# Shaping a nanobody against acylphosphatase

The starting design is a nanobody whose three binding loops, CDR1, CDR2 and CDR3, sit across a helix and a neighbouring strand of its target, acylphosphatase. All structures and binding effects described here are computed, not measured in a laboratory.

Target sequence: MLMLRAVVRGRVQGVGFRYFVQRRAESIGLTGWVKNLYSGDVQLEACGSDEQVSALIEELRKGPPMSDVSDVEYSTEPADKSPFLSFDVRF

Starting nanobody: QVQLVESGGGLVQAGGSLRLSCAASGRNFYLLSMGWFRQAPGKERESVAAISNSGGSTHYADSVKGRFTISRDNSKNTVYLQMNSLKPEDTAVYYCAASDRYSKDWNVRYKYWGQGTQVTVSS

Backbone model:
């Protein structure tokens, strides 16, 4: 099981990005959270299998139709279990 | 932490085909985007093709578009470059590379590099 940490850059706020991430993460079976940063970026953490985390990274590159993702920076570390019960939008 | 080993290079006549393989070692292969690069003598290294971590997106240099196909098999920790309709100008050392970053223009820093495999296309 992996813990993913990611920052998404581009035109990614005010375009439904956080809810897009939440819906995709739930569909994949990931737990975690997503929030807007004051920098204009979107930040998230997600926990799941290697395949689930990889699938989410792919969705982050796409984004919702009104977004324009320019960059996704991410890192992972091993995790024994998820510290999250669901996938939440944070403010 | 990731080691990359290319294979499948060799000598081929113009119009022929080769398939390059890149075997990766390490647990994080599923998470890495992969690329093929090439460098001819006296030239700068150039990007040839790239593929996303899941294989859902690909990118090609204009000079190889329609002739080369990048693919990956995450169950085997392997990336492939199928090279068809080879031309003498495709002669180069081909390198496999890996990155843990995505950029829209596919212009990212690659952290891990293989040692290269020679491809020679005779006229």
């Amino acid at each position: 099981m992996l813990m993913l940490r990611a920052v998404v850059r581009g035109r990614v706020q005010g375009v439904g990005f956080r809810y897009f991430v939440q819906r995709r993460a739930e569909s994949i079976g990931l737990t975690g959270w997503v929030k807007n940063l004051y920098s204009g970026d979107v930040q998230l953490e997600a926990c799941g299998s290697d395949e689930q985390v990889s699938a989410l990274i792919e969705e982050l590159r796409k984004g919702p139709p009104m977004s324009d993702v320019s960059d996704v920076e991410y890192s992972t570390e091993p995790a024994d279990k998820s510290p999250f019960l669901s996938f939440d939008v944070r403010f | 932490q990731v080691q990359l080993v290319e294979s499948g290079g060799g000598l081929v006549q113009a119009g022929g085909s080769l398939r390059l393989s890149c075997a990766a070692s390490g647990r994080n292969f599923y998470l890495l985007s992969m690329g093929w690069f090439r460098q001819a003598p006296g030239k700068e290294r150039e990007s040839v093709a790239a593929i996303s971590n899941s294989g859902g997106s690909t990118h090609y240099a204009d000079s190889v578009k329609g002739r080369f196909t990048i693919s990956r098999d995450n169950s085997k920790n392997t990336v492939y470059l199928q090279m068809n309709s080879l031309k003498p100008e495709d002669t180069a050392v081909y390198y496999c590379a890996a990155s843990d970053r995505y950029s829209k223009d596919w212009n990212v820093r690659y952290k891990y590099w293989g040692q290269g495999t020679q491809v020679t296309v005779s006229s």

Numbering is sequential along each chain, and residues belong to the nanobody unless marked as the target's. In CDR1, L31 nestles among target L2, V53, S54 and T76. CDR2 hydrogen-bonds to the target helix at S54 and E58. CDR3 follows the strand, pairing backbones with target S70 and V72 and forming salt bridges to target D68 and D71.

## Mutant 1

Problem: What do S57T in CDR2 and Y102R and S103R in CDR3 do to the starting design?

Solution: Predicted affinity falls, and the start remains the running best. Both serines only graze the target, whereas Y102 rests against target R61 and V72. An arginine there may be repelled by target R61, though the mutant has no reliable pose to confirm this.

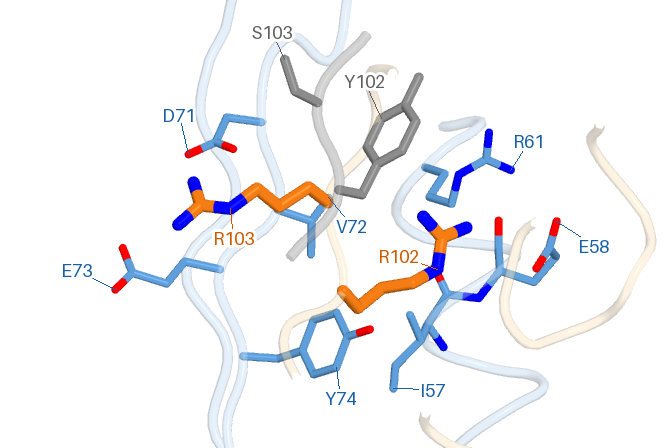
Y102R and S103R near target R61, D71 and V72, with old side chains gray, new ones orange and target residues blue. In every panel, a dashed line is a polar contact in that particular model; a bond that most other predictions lack is treated as absent in the text.

## Mutant 2

Problem: Does shortening a CDR1 side chain with L32A matter?

Solution: The change is predicted to be tolerated, with binding about level. Leucine and alanine both merely brush target Y74, so the extra carbons seem to contribute little. The running best keeps L32.

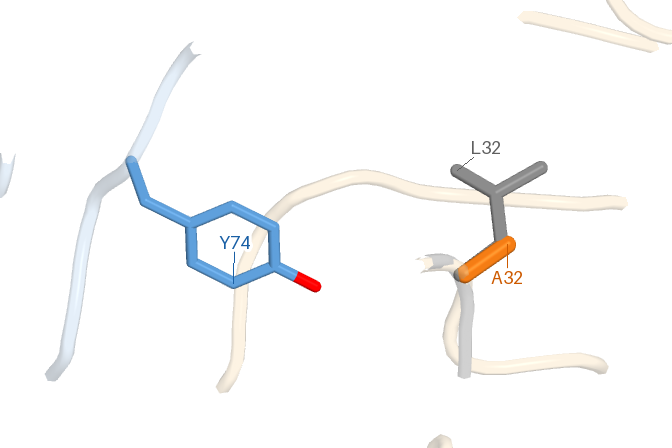
L32A beside target Y74.

## Mutant 3

Problem: How does G56S in CDR2 fare alongside S99A and D100L in CDR3?

Solution: Computed binding goes up, and all three changes carry forward. S56 adds a hydroxyl that hydrogen-bonds to target E58 and R61. L100 lies against target Y74, as the aspartate does, but also pairs with its backbone, and leucine plausibly suits the aromatic ring better than a charge. A99 has no lasting contact. Together the gains appear to outweigh two lost hydrogen bonds, from Y30 and N53 to target S54.

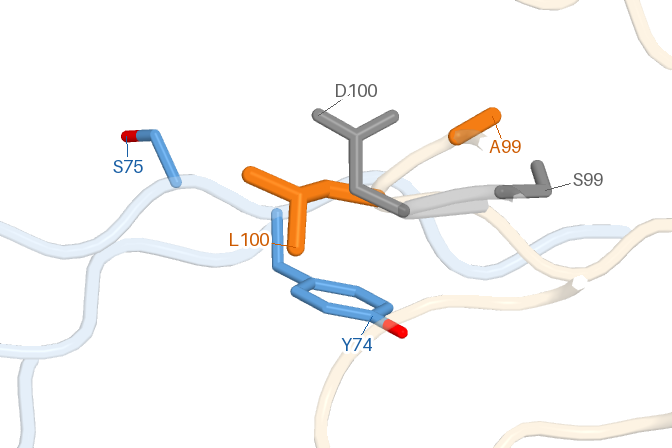
D100L and S99A with target Y74 and S75.

## Mutant 4

Problem: What follows from S57G in CDR2 with Y102D in CDR3?

Solution: The pair is predicted to be severely damaging and is dropped. No dependable pose emerges. Glycine lacks the hydroxyl of S57, now a hydrogen-bond partner of target R61. Aspartate complements that arginine's charge, but is probably too short and polar to replace the tyrosine against target R61 and V72.

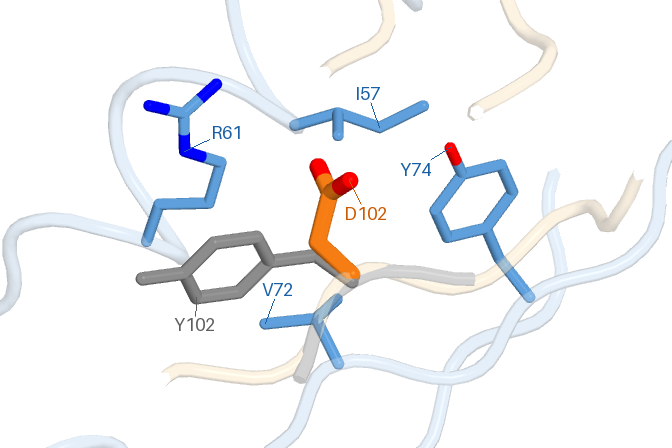
Y102D among target I57, R61, V72 and Y74.

## Mutant 5

Problem: What if Y102R and K104L move a positive charge along CDR3?

Solution: Predicted affinity falls sharply, so the running best stands. Leucine cannot form the salt bridge that K104 makes with target D68, and the ring resting on target R61 and V72 is gone. Either loss could matter, but the mutant's placement is uncertain.

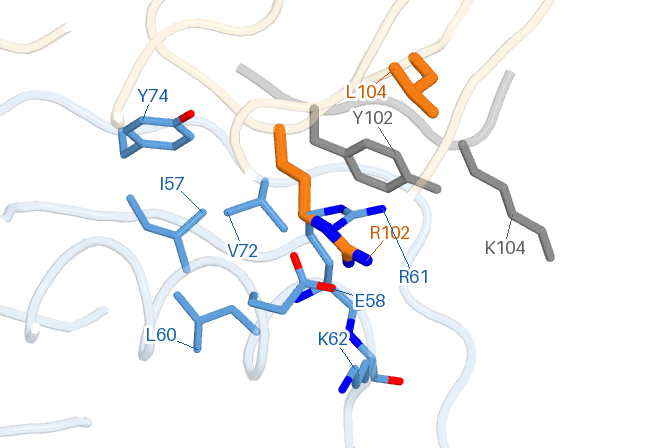
Y102R and K104L with target I57, R61 and V72.

## Mutant 6

Problem: What comes of one change per loop, L31F, S56R and S103G?

Solution: Computed binding goes down steeply, no clear pose forms, and nothing is kept. Phenylalanine may crowd the space L31 occupies by target S54 and T76. The other changes remove serines that hydrogen-bond to the target, S56 to its E58 and R61, and S103 to its D71.

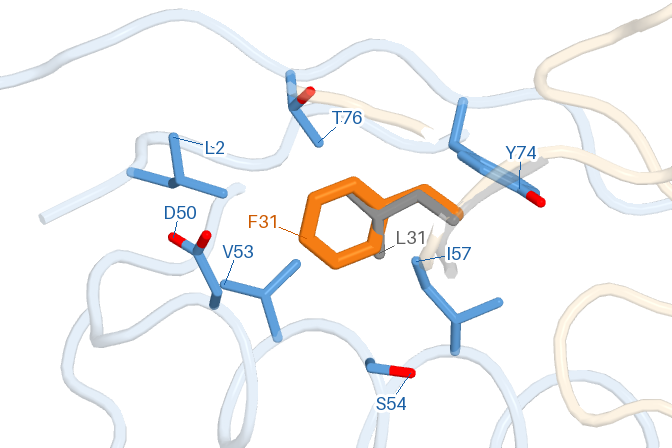
L31F among target V53, S54, I57 and T76.

## Mutant 7

Problem: How do Y30L in CDR1 and S56Y in CDR2 affect the design?

Solution: They are predicted to be advantageous, and both join the running best. Y30 touches and hydrogen-bonds to target D50. The smaller L30 lies against target D50 and E51, and its backbone regains the bond to target S54. Y56 gives up the serine's bonds to target E58 and R61, suggesting that the benefit comes from position 30, although neither change is tested alone.

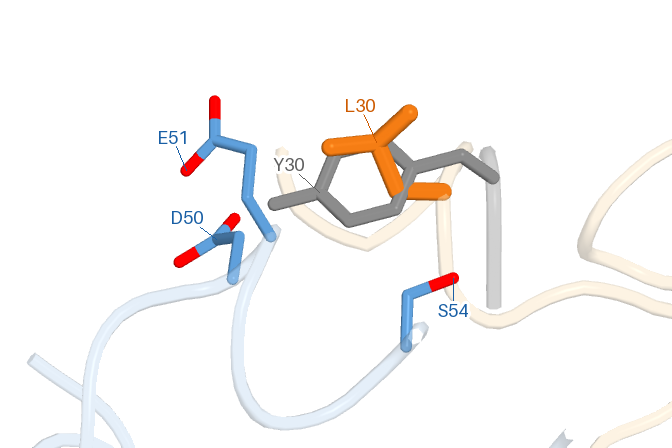
Y30L beside target D50, E51 and S54.

## Mutant 8

Problem: What does an extra methyl group in CDR1, from S33T, do?

Solution: Predicted affinity rises, and T33 is kept. The contacts do not explain why: both residues only skim target Y74, and a salt bridge from R27 to target D50 disappears.

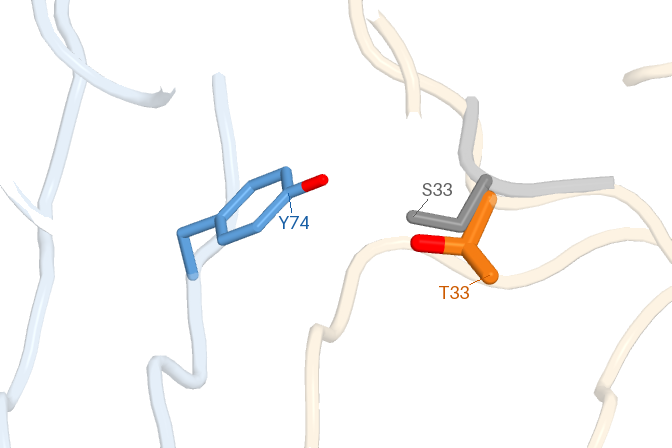
S33T near target Y74.

## Mutant 9

Problem: What happens with L30Y in CDR1 and L100R in CDR3?

Solution: Computed binding goes far down, and both leucines stay. The mutant cannot be placed with confidence. Tyrosine at 30 allows a defined pose in earlier designs, so suspicion leans toward arginine replacing the leucine against target Y74, though losing the fit of L30 on target D50 and E51 may contribute.

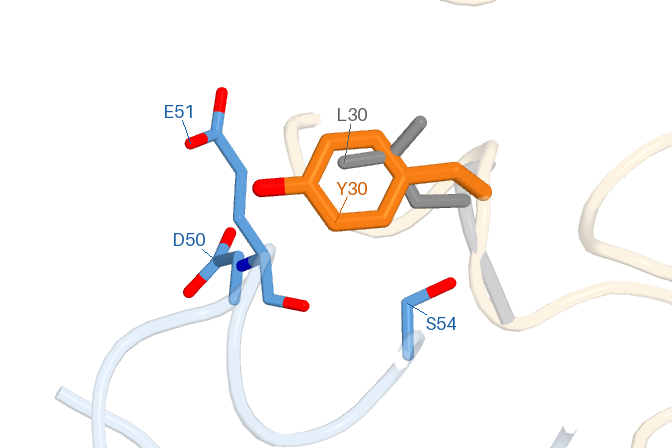
L30Y beside target D50, E51 and S54.

## Mutant 10

Problem: How does the interface respond to L31K, N53W and K104T, spread over the three loops?

Solution: The set is predicted to be highly damaging and is discarded. With the pose unresolved, the causes are inferred. Lysine brings charge to where L31 meets nonpolar target V53 and I57, tryptophan replaces a compact hydrogen-bond partner of target S54, and threonine cannot form a salt bridge with target D68.

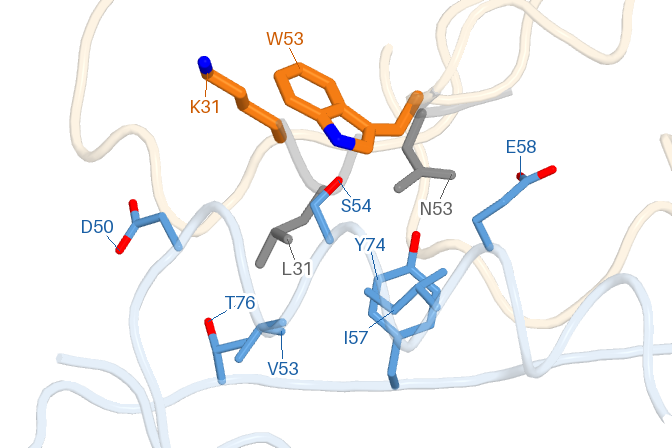
L31K and N53W with target V53, S54, I57 and E58.

## Mutant 11

Problem: What is the effect of S54I alone, in the nanobody's CDR2?

Solution: Predicted affinity falls, so serine stays. Isoleucine still touches target E58 but loses the hydrogen bond to it, and L31 loses contact with target I57. A hydroxyl apparently suits this carboxylate better than a branched hydrocarbon does.

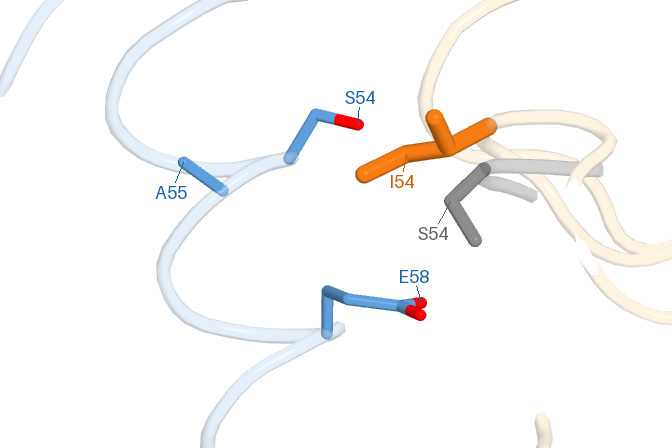
Nanobody S54I facing target S54, A55 and E58.

## Mutant 12

Problem: Where does L31F in CDR1 lead when combined with R101K and Y102K in CDR3?

Solution: Computed binding goes down heavily, leaving no trustworthy pose and the running best unchanged. K101 keeps the charge that pairs with target D71, but may not match arginine's contact with target E73. K102 could repel target R61, and F31 may fit poorly against target V53 and I57.

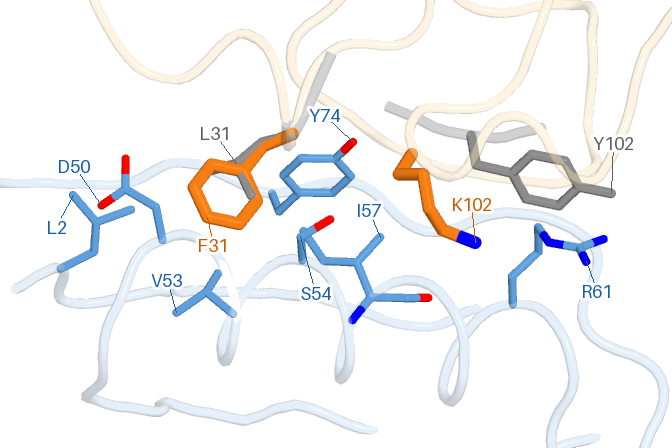
L31F and Y102K with target V53, I57, R61 and Y74.

## Mutant 13

Problem: How do two polar replacements in CDR3, L100K and Y102Q, perform?

Solution: Predicted affinity falls a long way, and neither is adopted. Both backbone pairings survive, K100 still lies on target Y74, and Q102 touches target I57 and hydrogen-bonds to target R61. However, packing on target V72 is lost, as are the links from N28, L31 and S103 to target T76, I57 and D71, respectively. Backbone pairing alone seems insufficient.

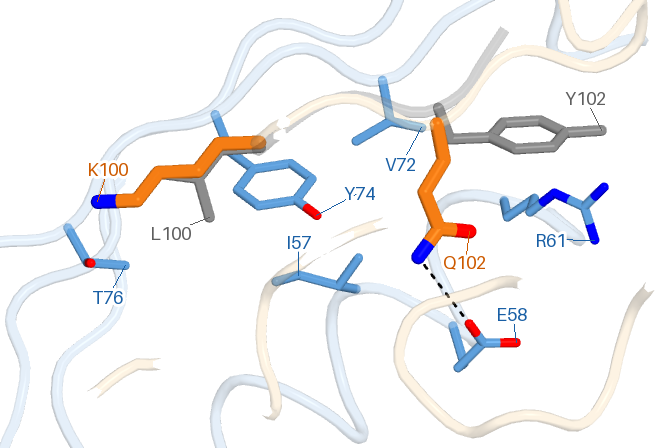
Y102Q and L100K with target I57, R61, V72 and Y74.

## Mutant 14

Problem: What do rings in CDR1 and CDR2, from L31H and N53W, bring?

Solution: They are predicted to be strongly damaging and are left behind. The mutant finds no convincing pose. Histidine is flatter and more polar than the leucine that fits against target V53 and I57, while tryptophan probably cannot reproduce the bonds from N53 to target S54.

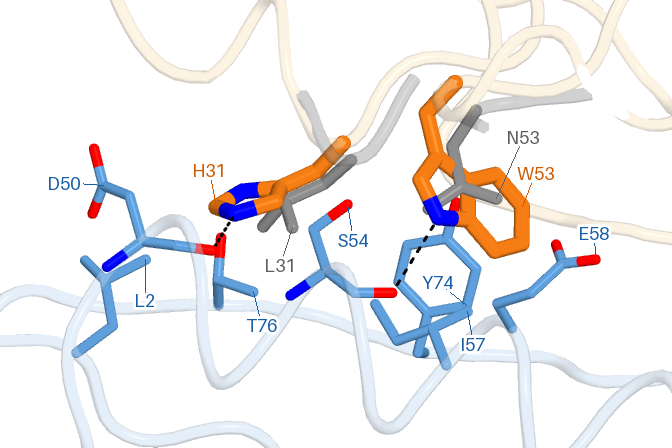
L31H and N53W near target S54, I57, E58 and T76.

## Mutant 15

Problem: What happens when R101F and K104R alter the basic residues of CDR3?

Solution: Computed binding goes down greatly, and the running best holds. The pose shifts, with F101 lying on target S75. R104 takes over the salt bridge from R101 to target D71, close to the like-charged target R9, and the lysine's links to target D68 and S70 vanish. L30 also leaves target D50 and E51. The original charge pairs may hold the loop in register.

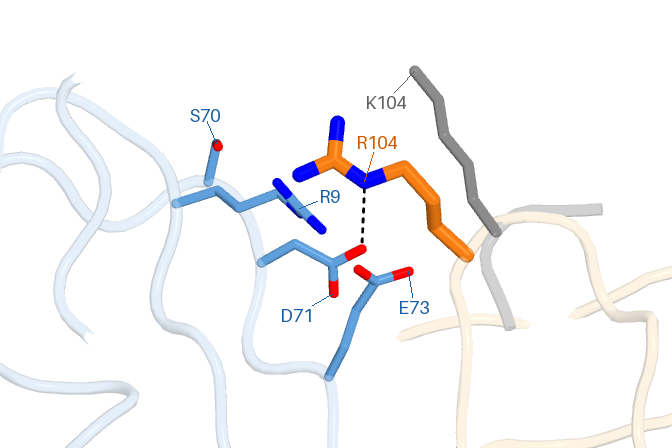
K104R with target R9, S70, D71 and E73.

## Mutant 16

Problem: How do the adjacent CDR3 changes Y102M and S103T turn out?

Solution: The pair is predicted to be damaging and is not retained. Methionine touches target I57 and R61 and keeps the backbone bond to target V72, but no longer packs against that valine. T103 loses the serine's hydrogen bond to target D71. A bond gained between S57 and target R61 apparently does not compensate.

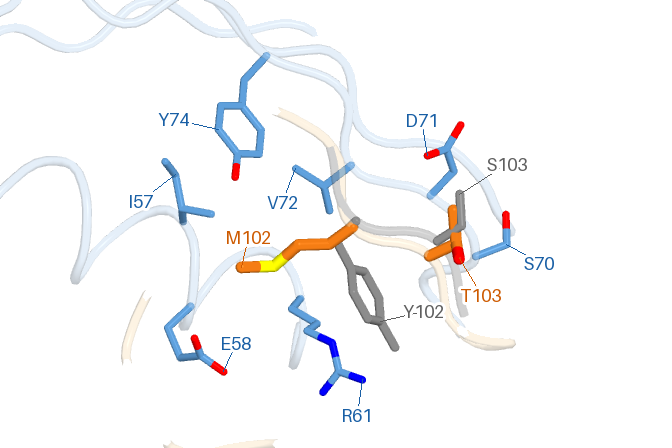
Y102M and S103T with target I57, R61, D71 and V72.

## Mutant 17

Problem: What results from N28T in CDR1 and Y56S in CDR2?

Solution: Predicted affinity rises, and both changes enter the running best. Where tyrosine hardly engages target E58 and R61, serine again hydrogen-bonds to both. T28 loses the asparagine's bond to target T76, but neighbouring R27 settles against target L2 and D50, forming a salt bridge with the latter. Either loop could supply the gain.

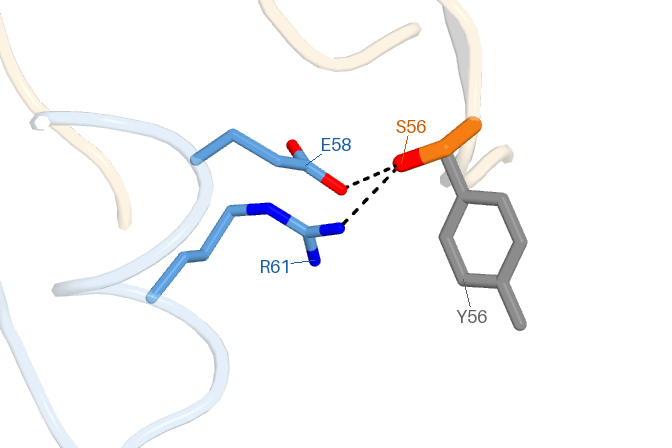
Y56S beside target E58 and R61.

## Mutant 18

Problem: How do T28N in CDR1, N53W in CDR2 and R101Y in CDR3 work out?

Solution: Computed binding goes down sharply, the pose is in doubt, and none is kept. Asparagine at 28 is compatible with earlier poses. The likelier causes are tryptophan disrupting the bonds to target S54 and tyrosine removing the charge that pairs with target D71.

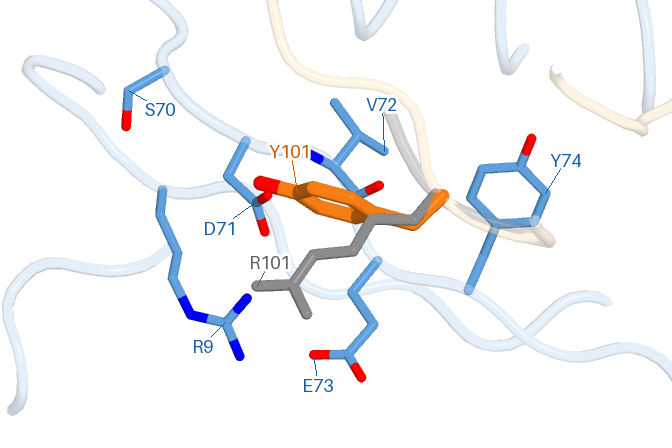
R101Y near target R9, D71 and E73.

## The overall best design

Mutant 17 is the overall best, with predicted binding far above the start and a confidently modelled interface. It carries N28T, Y30L, S33T, G56S, S99A and D100L.

Final sequence: QVQLVESGGGLVQAGGSLRLSCAASGRTFLLLTMGWFRQAPGKERESVAAISNSGSSTHYADSVKGRFTISRDNSKNTVYLQMNSLKPEDTAVYYCAAALRYSKDWNVRYKYWGQGTQVTVSS

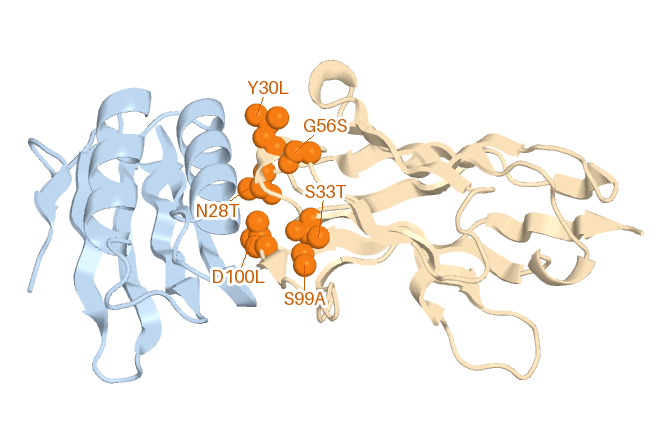
The final complex, with the target pale blue, the nanobody pale orange and side chains that differ from the start as orange spheres.

## What this target wants

Along the helix, the predictions favor leucines at 30 and 31, the first against target D50 and E51 and the second against target V53 and I57, with R27 pairing with target D50. They favor small polar residues in CDR2: N53 for target S54, the nanobody's S54 for target E58, and S56 for target E58 and R61. Threonine is preferred at 33, for no evident structural reason.

Along the strand, they favor backbone pairing through positions 100, 102 and 104, supported by leucine on target Y74, tyrosine on target R61 and V72, and lysine reaching target D68. R101 and S103 both engage target D71.

The predictions argue against rings or charge at 31, tryptophan at 53, isoleucine at 54, positive charge at 100, and replacing R101, Y102 or K104. Of these, only S54I is tested alone, so the other warnings rest on patterns across combined changes.